# Fitting a nanobody to a charged helix on an XdhC family protein

Charged and polar side chains are well served by water, so a binder that covers them must offer suitable partners in return. This site on an XdhC family protein from a Chloroflexota bacterium poses that problem: a helix bearing arginine, histidine, glutamate and glutamine lies beside a strand with aromatic side chains.

Target sequence: MNATSIYNEIQSSLKKGERIAIATVVKTVGAAPCGVGTKMVVRADGTTYGSFSGPNIDGRVAHEALQAIQEGRTYVTHFHMDADQGEAVGSCGATLEVFIEILRPEPRLILARPPPG

Starting nanobody: EVQLVESGGGLVQPGGSLRLSCTASGMFSSIIYMGWYRQAPGNQRELAATIGGTGITFYADSVKGRFTISRDKNTVYLQMNSLKPEDTAVYYCHLRARESRYRASDYWGQGTQVTVSS

All structures here are computed rather than measured, as is every verdict on whether a mutation strengthens, weakens or maintains binding. Each candidate is made from, and compared with, the working design, the best so far. Residues are numbered sequentially along each chain, and CDR1 to CDR3 are the nanobody's variable loops.

## Arginine 96 to proline

Proline at this CDR3 position is predicted to bind worse, so the starting design stays. The binder's Arg96 forms a salt bridge with target Glu64, hydrogen-bonds to Thr77 and the His78 backbone, and rests against Phe79. Proline has neither the reach nor the donor groups to link helix and strand, which probably explains the loss, although the candidate cannot be placed reliably on the target.

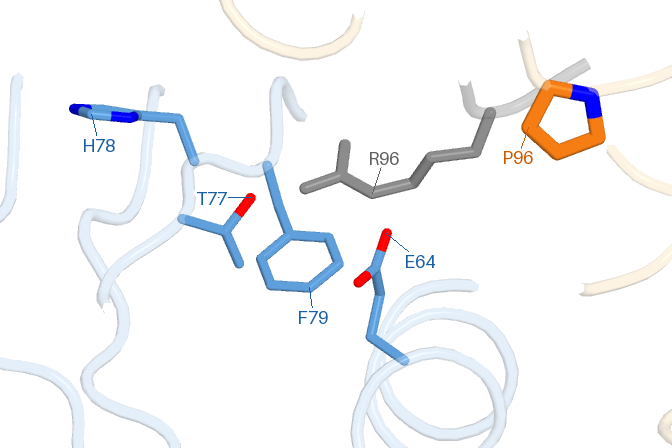
Arginine 96 to proline near target Glu64, Thr77, His78 and Phe79, with the old side chain gray, the new one orange and target residues blue. Each close-up shows one of several predicted models, with close polar atoms joined by dashes; the description keeps to bonds found in a majority of the models.

## Isoleucine 32 to histidine, arginine 96 to lysine, arginine 101 to glutamate and tyrosine 102 to tryptophan

Together these mutations rank lower and are dropped. In CDR1, Ile32 lies against target Glu64 and Gln67, while Arg101 and Tyr102 in CDR3 only graze the target. Lysine keeps the charge of Arg96 but lacks its branched hydrogen-bonding group. That may contribute, but the bound arrangement is uncertain and no single mutation can be blamed.

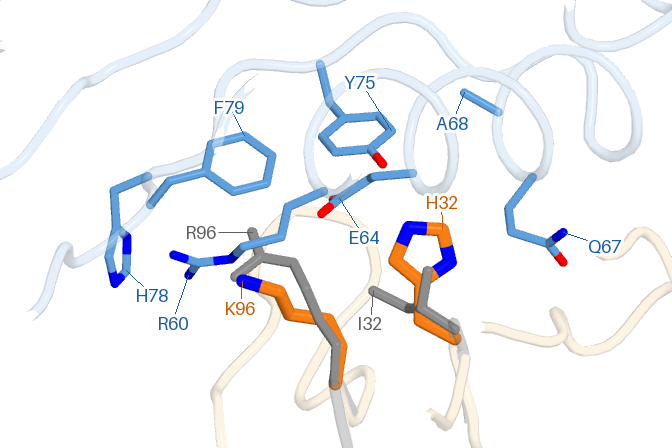
Arginine 96 to lysine and isoleucine 32 to histidine, overlaid on the earlier pose near target Glu64, Gln67 and Phe79.

## Threonine 50 to aspartate

This CDR2 candidate scores below the working design. The binder's Thr50 both touches and hydrogen-bonds to target His63. No dependable complex emerges for aspartate, but a carboxylate may cost more to strip of water than this histidine repays. Threonine stays.

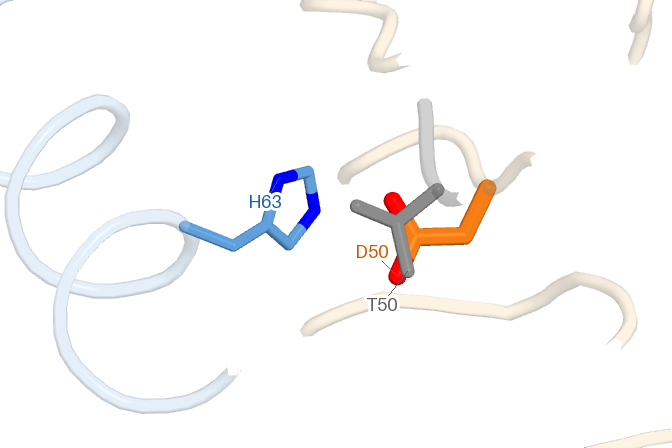
Threonine 50 to aspartate beside target His63.

## Isoleucine 32 to proline

With proline in CDR1, predicted binding is stronger, and the candidate becomes the working design. Pro32 gives up isoleucine's contacts with target Glu64 and Gln67 and makes no lasting ones itself. Elsewhere, binder Tyr33 meets Gln67, binder Tyr37 hydrogen-bonds to the Arg60 backbone, and binder Phe58 reaches Gly46.

The binder's Thr54 loses its hydrogen bond to Gln67, but its Arg96 no longer sits near the like charge of target Arg60. Because proline restricts the backbone, the benefit plausibly comes from how it positions other residues.

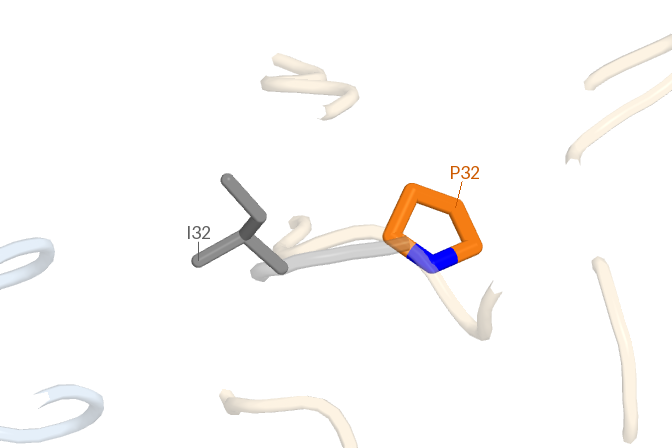
Isoleucine 32 to proline, with the old binder overlaid on the new pose.

## Alanine 104 to asparagine

Asparagine at this CDR3 position ranks far lower, and the candidate is set aside. The backbone of binder Ala104 hydrogen-bonds to target His78. A larger polar side chain may disturb that arrangement in the present design, but without a trustworthy model of the complex the cause remains open.

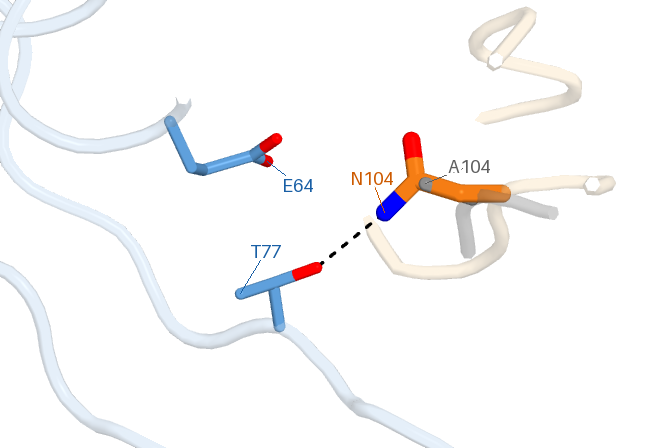
Alanine 104 to asparagine near target Glu64 and Thr77.

## Isoleucine 56 to valine, arginine 103 to threonine, alanine 104 to asparagine and serine 105 to alanine

This combination is expected to be a far weaker binder and is not kept. In the working design, Ile56 of CDR2 touches target Gln70, Arg103 and Ala104 of CDR3 engage target His78, and Ser105 has no stable partner. The candidate's own contacts are unresolved. Asn104 alone causes a large drop in this background and could account for this one too.

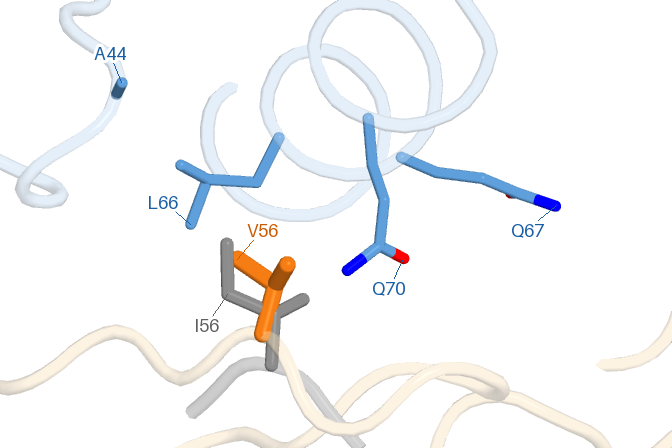
Isoleucine 56 to valine near target Leu66, Gln67 and Gln70.

## Tyrosine 33 to histidine

Histidine in CDR1 scores about level with the working design, which keeps tyrosine. Either ring lies against target His63, Glu64 and Gln67, suggesting that a flat surface matters more here than the particular ring. The binder gains a Gly52 backbone hydrogen bond to His63 and a Thr54 contact with Gln67, while its Phe58 leaves target Leu66.

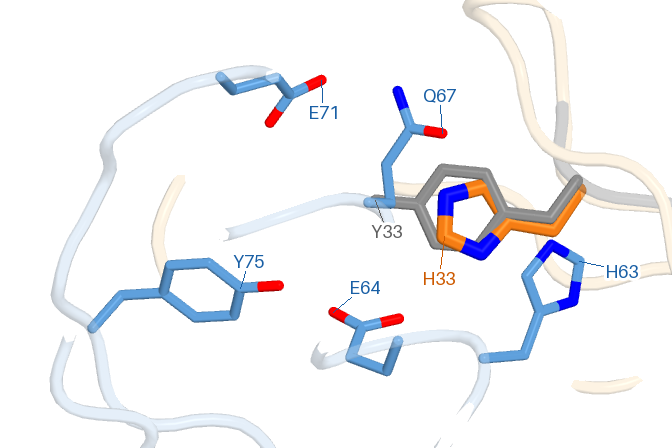
Tyrosine 33 to histidine beside target His63, Glu64 and Gln67.

## Methionine 34 to leucine, arginine 96 to leucine, tyrosine 102 to isoleucine and arginine 103 to phenylalanine

Predicted binding is far weaker with this set, which is discarded. Binder Met34 in CDR1 only brushes target His63, while Tyr102 and Arg103 rest on target Val76 and His78 respectively. Leucine cannot reproduce the salt bridge or hydrogen bonds of Arg96, making it a reasonable suspect. However, the mutations are not separated, and the candidate has no reliable bound structure.

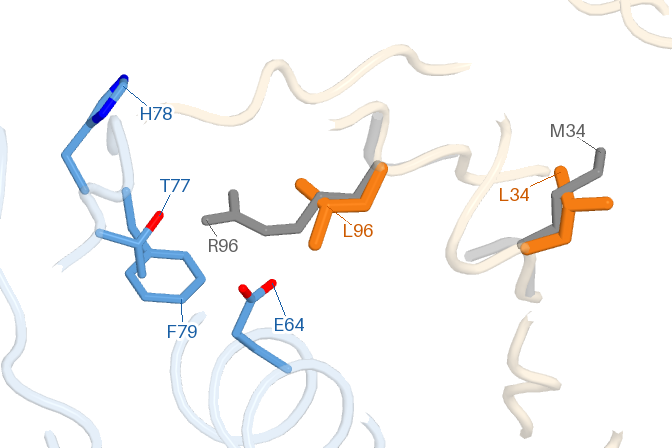
Arginine 96 to leucine and methionine 34 to leucine, overlaid on the earlier pose near target Glu64, Thr77, His78 and Phe79.

## Arginine 98 to valine

Valine here in CDR3 scores far below the working design. At this stage binder Arg98 forms a salt bridge with target Glu64 and both touches and hydrogen-bonds to Tyr75, despite the nearby positive charge of target Arg73. The mutant's placement is uncertain, but losing a long polar side chain appears to outweigh any relief from repulsion. Arginine remains.

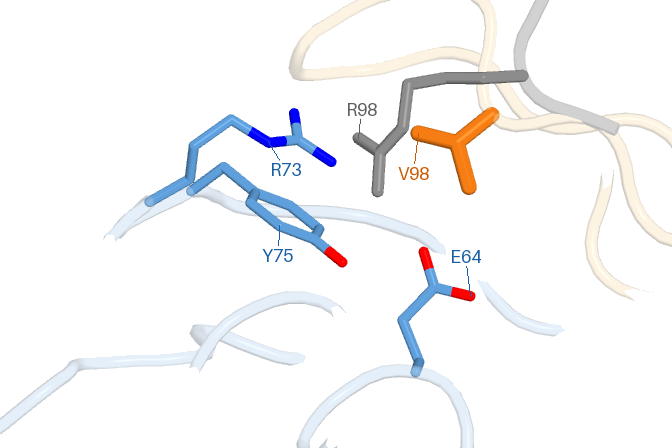
Arginine 98 to valine near target Glu64, Arg73 and Tyr75.

## Tyrosine 33 to glycine

The glycine candidate is predicted to bind far worse and is dropped. It removes the CDR1 ring that covers target His63, Glu64 and Gln67, and yields no convincing complex. Since histidine is tolerated, the likely cost is lost surface contact, perhaps with added loop flexibility.

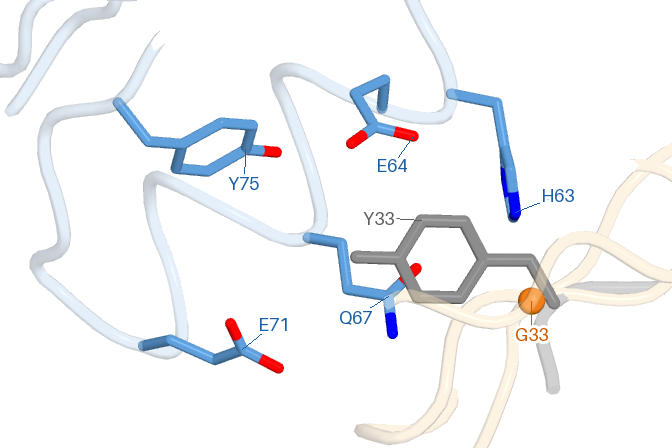
Tyrosine 33 to glycine beside target His63, Glu64 and Gln67.

## Arginine 103 to tyrosine

Predicted binding is essentially unchanged by this CDR3 mutation, so the working design stands. Binder Arg103 leans on target His78, whereas tyrosine finds no consistent partner. That contact therefore seems dispensable.

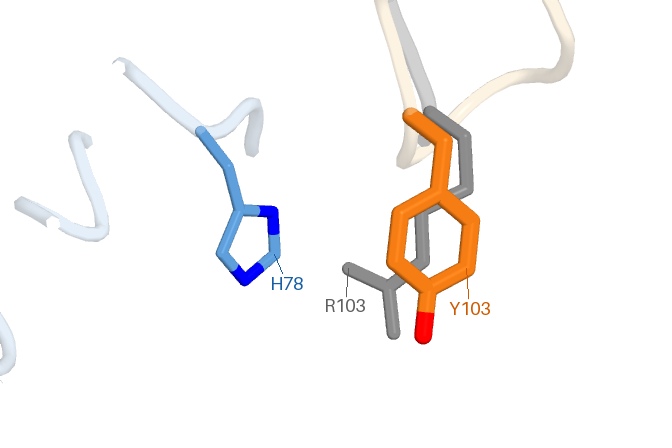
Arginine 103 to tyrosine near target His78.

## Phenylalanine 58 to leucine

Leucine in CDR2 ranks far higher and joins Pro32 in the working design. Binder Phe58 touches target Gly46 and Leu66. Leucine keeps Gly46 but exchanges Leu66 for Ala62 and His63, and the binder's Gly52 backbone gains a hydrogen bond to His63. The smaller, branched side chain probably fits more closely between strand and helix, where glycine and alanine offer a shallow surface.

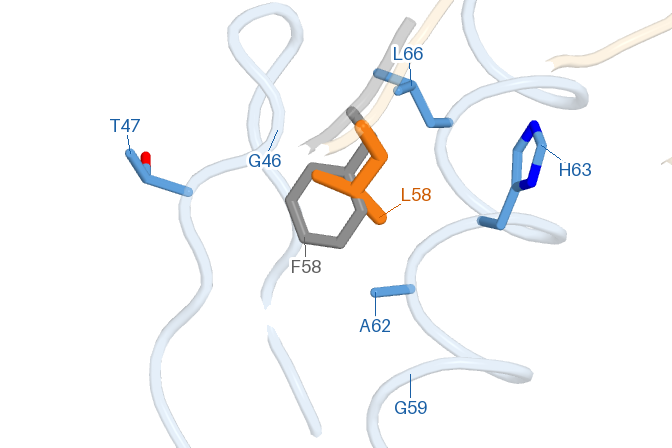
Phenylalanine 58 to leucine among target Gly46, Ala62, His63 and Leu66.

## Isoleucine 56 to valine

On its own, this CDR2 mutation ranks about the same and is not adopted. Valine is one carbon smaller, yet preserves the contacts with target Leu66 and Gln70 and adds Gln67. Binder Arg98 also gains a salt bridge with target Glu71. Either branched hydrophobic residue apparently serves.

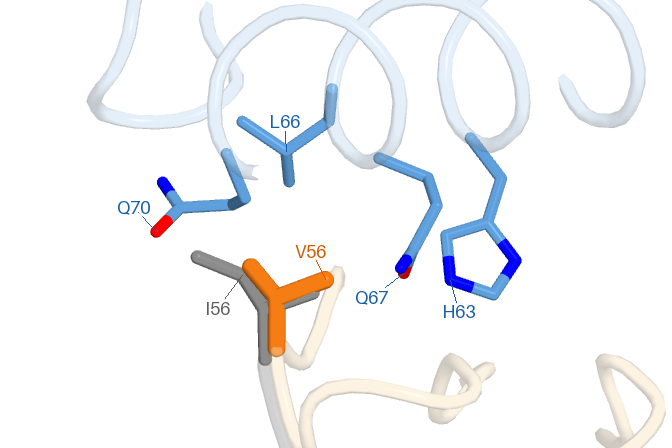
Isoleucine 56 to valine beside target His63, Leu66, Gln67 and Gln70.

## Leucine 58 to tryptophan

The tryptophan candidate is expected to be a much weaker binder, so leucine stays. The large ring touches target Gly59 in place of Gly46, Ala62 and His63. In the binder's framework, Tyr37 loses its hold on target Arg60 and Gln44 leaves Pro55, although the Arg45 and Leu47 backbones gain hydrogen bonds to target Asn56. With leucine also ahead of phenylalanine, excess bulk seems to shift the binder out of its favored seat.

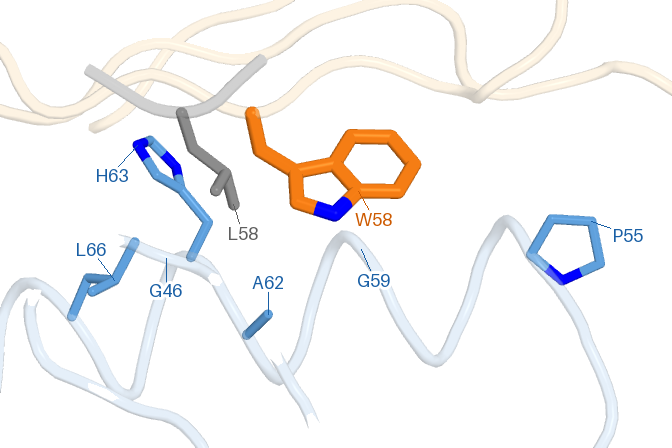
Leucine 58 to tryptophan among target Gly46, Gly59, Ala62 and His63.

## Arginine 101 to tyrosine

This CDR3 candidate scores on a par with the working design and is not carried forward. Arginine only skims target Val76, and tyrosine only skims target Arg73, consistent with a peripheral position. The hydrogen bond from binder Gly52 to target His63 disappears without evident cost.

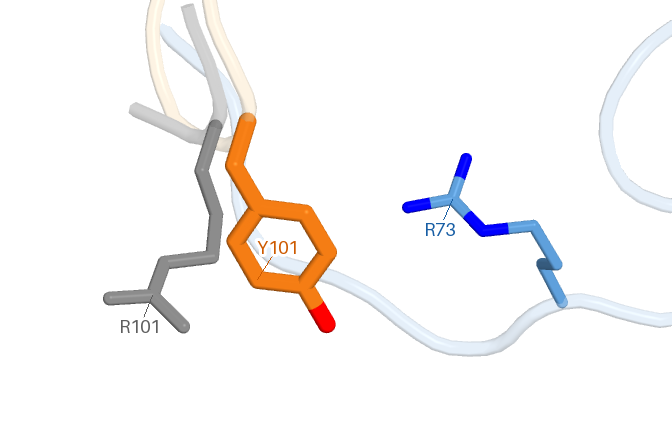
Arginine 101 to tyrosine near target Arg73.

## Arginine 98 to asparagine

With asparagine at this CDR3 position, predicted binding is weaker, and arginine is retained. The salt bridge to target Glu64 and hydrogen bond to Tyr75 give way to a glancing contact with Glu64. Taken with the valine result, this suggests a need for length, positive charge or both.

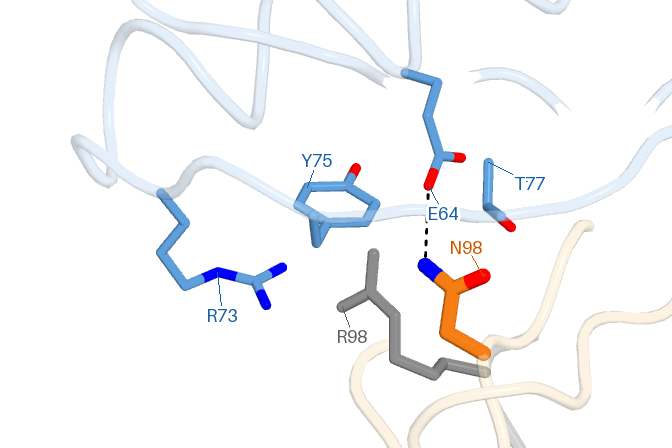
Arginine 98 to asparagine near target Glu64, Arg73 and Tyr75.

## Glycine 53 to serine, isoleucine 56 to valine, arginine 103 to tyrosine and alanine 104 to asparagine

This candidate is predicted to bind better and becomes the working design. In CDR2, Ser53 hydrogen-bonds to target Gln67, which glycine scarcely reaches, and Val56 maintains the contacts with Leu66 and Gln70. In CDR3, neither residue at 103 has a stable partner, while Asn104 replaces faint contacts with target Thr77 and His78 with a hydrogen bond to Glu64.

Binder Pro32 now touches Gln67, and binder Tyr33 hydrogen-bonds to Glu64 and the Arg60 backbone. The binder loses the Gly52 bond to His63 and the Arg98 salt bridge to Glu64.

The new hydrogen bonds may explain the gain, but no mutation can claim it alone. Asn104 ranks far lower in an earlier design, where alanine's backbone bonds to His78. That bond is already absent here, so the mutation's effect probably depends on its surroundings.

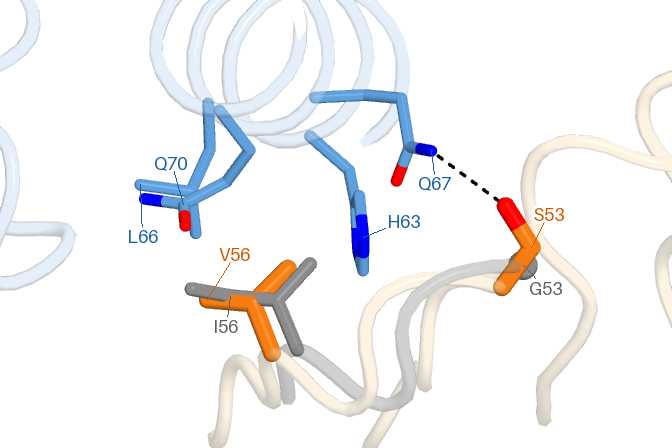
Isoleucine 56 to valine and glycine 53 to serine near target His63, Leu66, Gln67 and Gln70.

## What this target asks of a binder

The best design carries Pro32, Ser53, Val56, Leu58, Tyr103 and Asn104. It ranks far higher than the start, and its interface is predicted with confidence.

Final sequence: EVQLVESGGGLVQPGGSLRLSCTASGMFSSIPYMGWYRQAPGNQRELAATIGSTGVTLYADSVKGRFTISRDKNTVYLQMNSLKPEDTAVYYCHLRARESRYYNSDYWGQGTQVTVSS

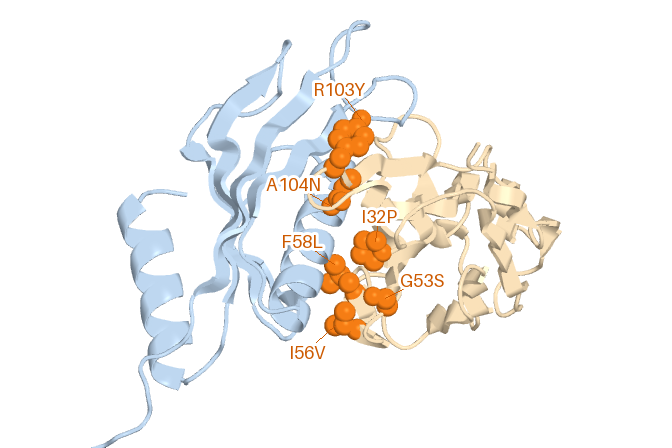
The whole final complex, with the target pale blue, the binder pale orange and side chains that differ from the start as orange spheres.

The predictions favor long, positive side chains at binder positions 96 and 98. Arg96 links target Glu64 to the neighboring strand, and Arg98 pairs with Glu71 in the final model. Along the target helix, they favor a ring at binder position 33, threonine at 50 against His63, and a compact leucine at 58. Proline is preferred to isoleucine at 32, and either valine or isoleucine suits 56. Ser53 and Asn104 are supported only as part of a combination, while positions 101 and 103 tolerate tyrosine.

The modelled interface also includes binder Asp106 paired with target Arg60, and framework residues Tyr37, Gln44, Arg45 and Trp108 around the start of the helix and the target loop containing Gln85. These positions remain untested by mutation.

The predictions argue against shortening either key arginine to an uncharged residue, removing the ring at 33, placing aspartate at 50, or crowding position 58 with an aromatic side chain.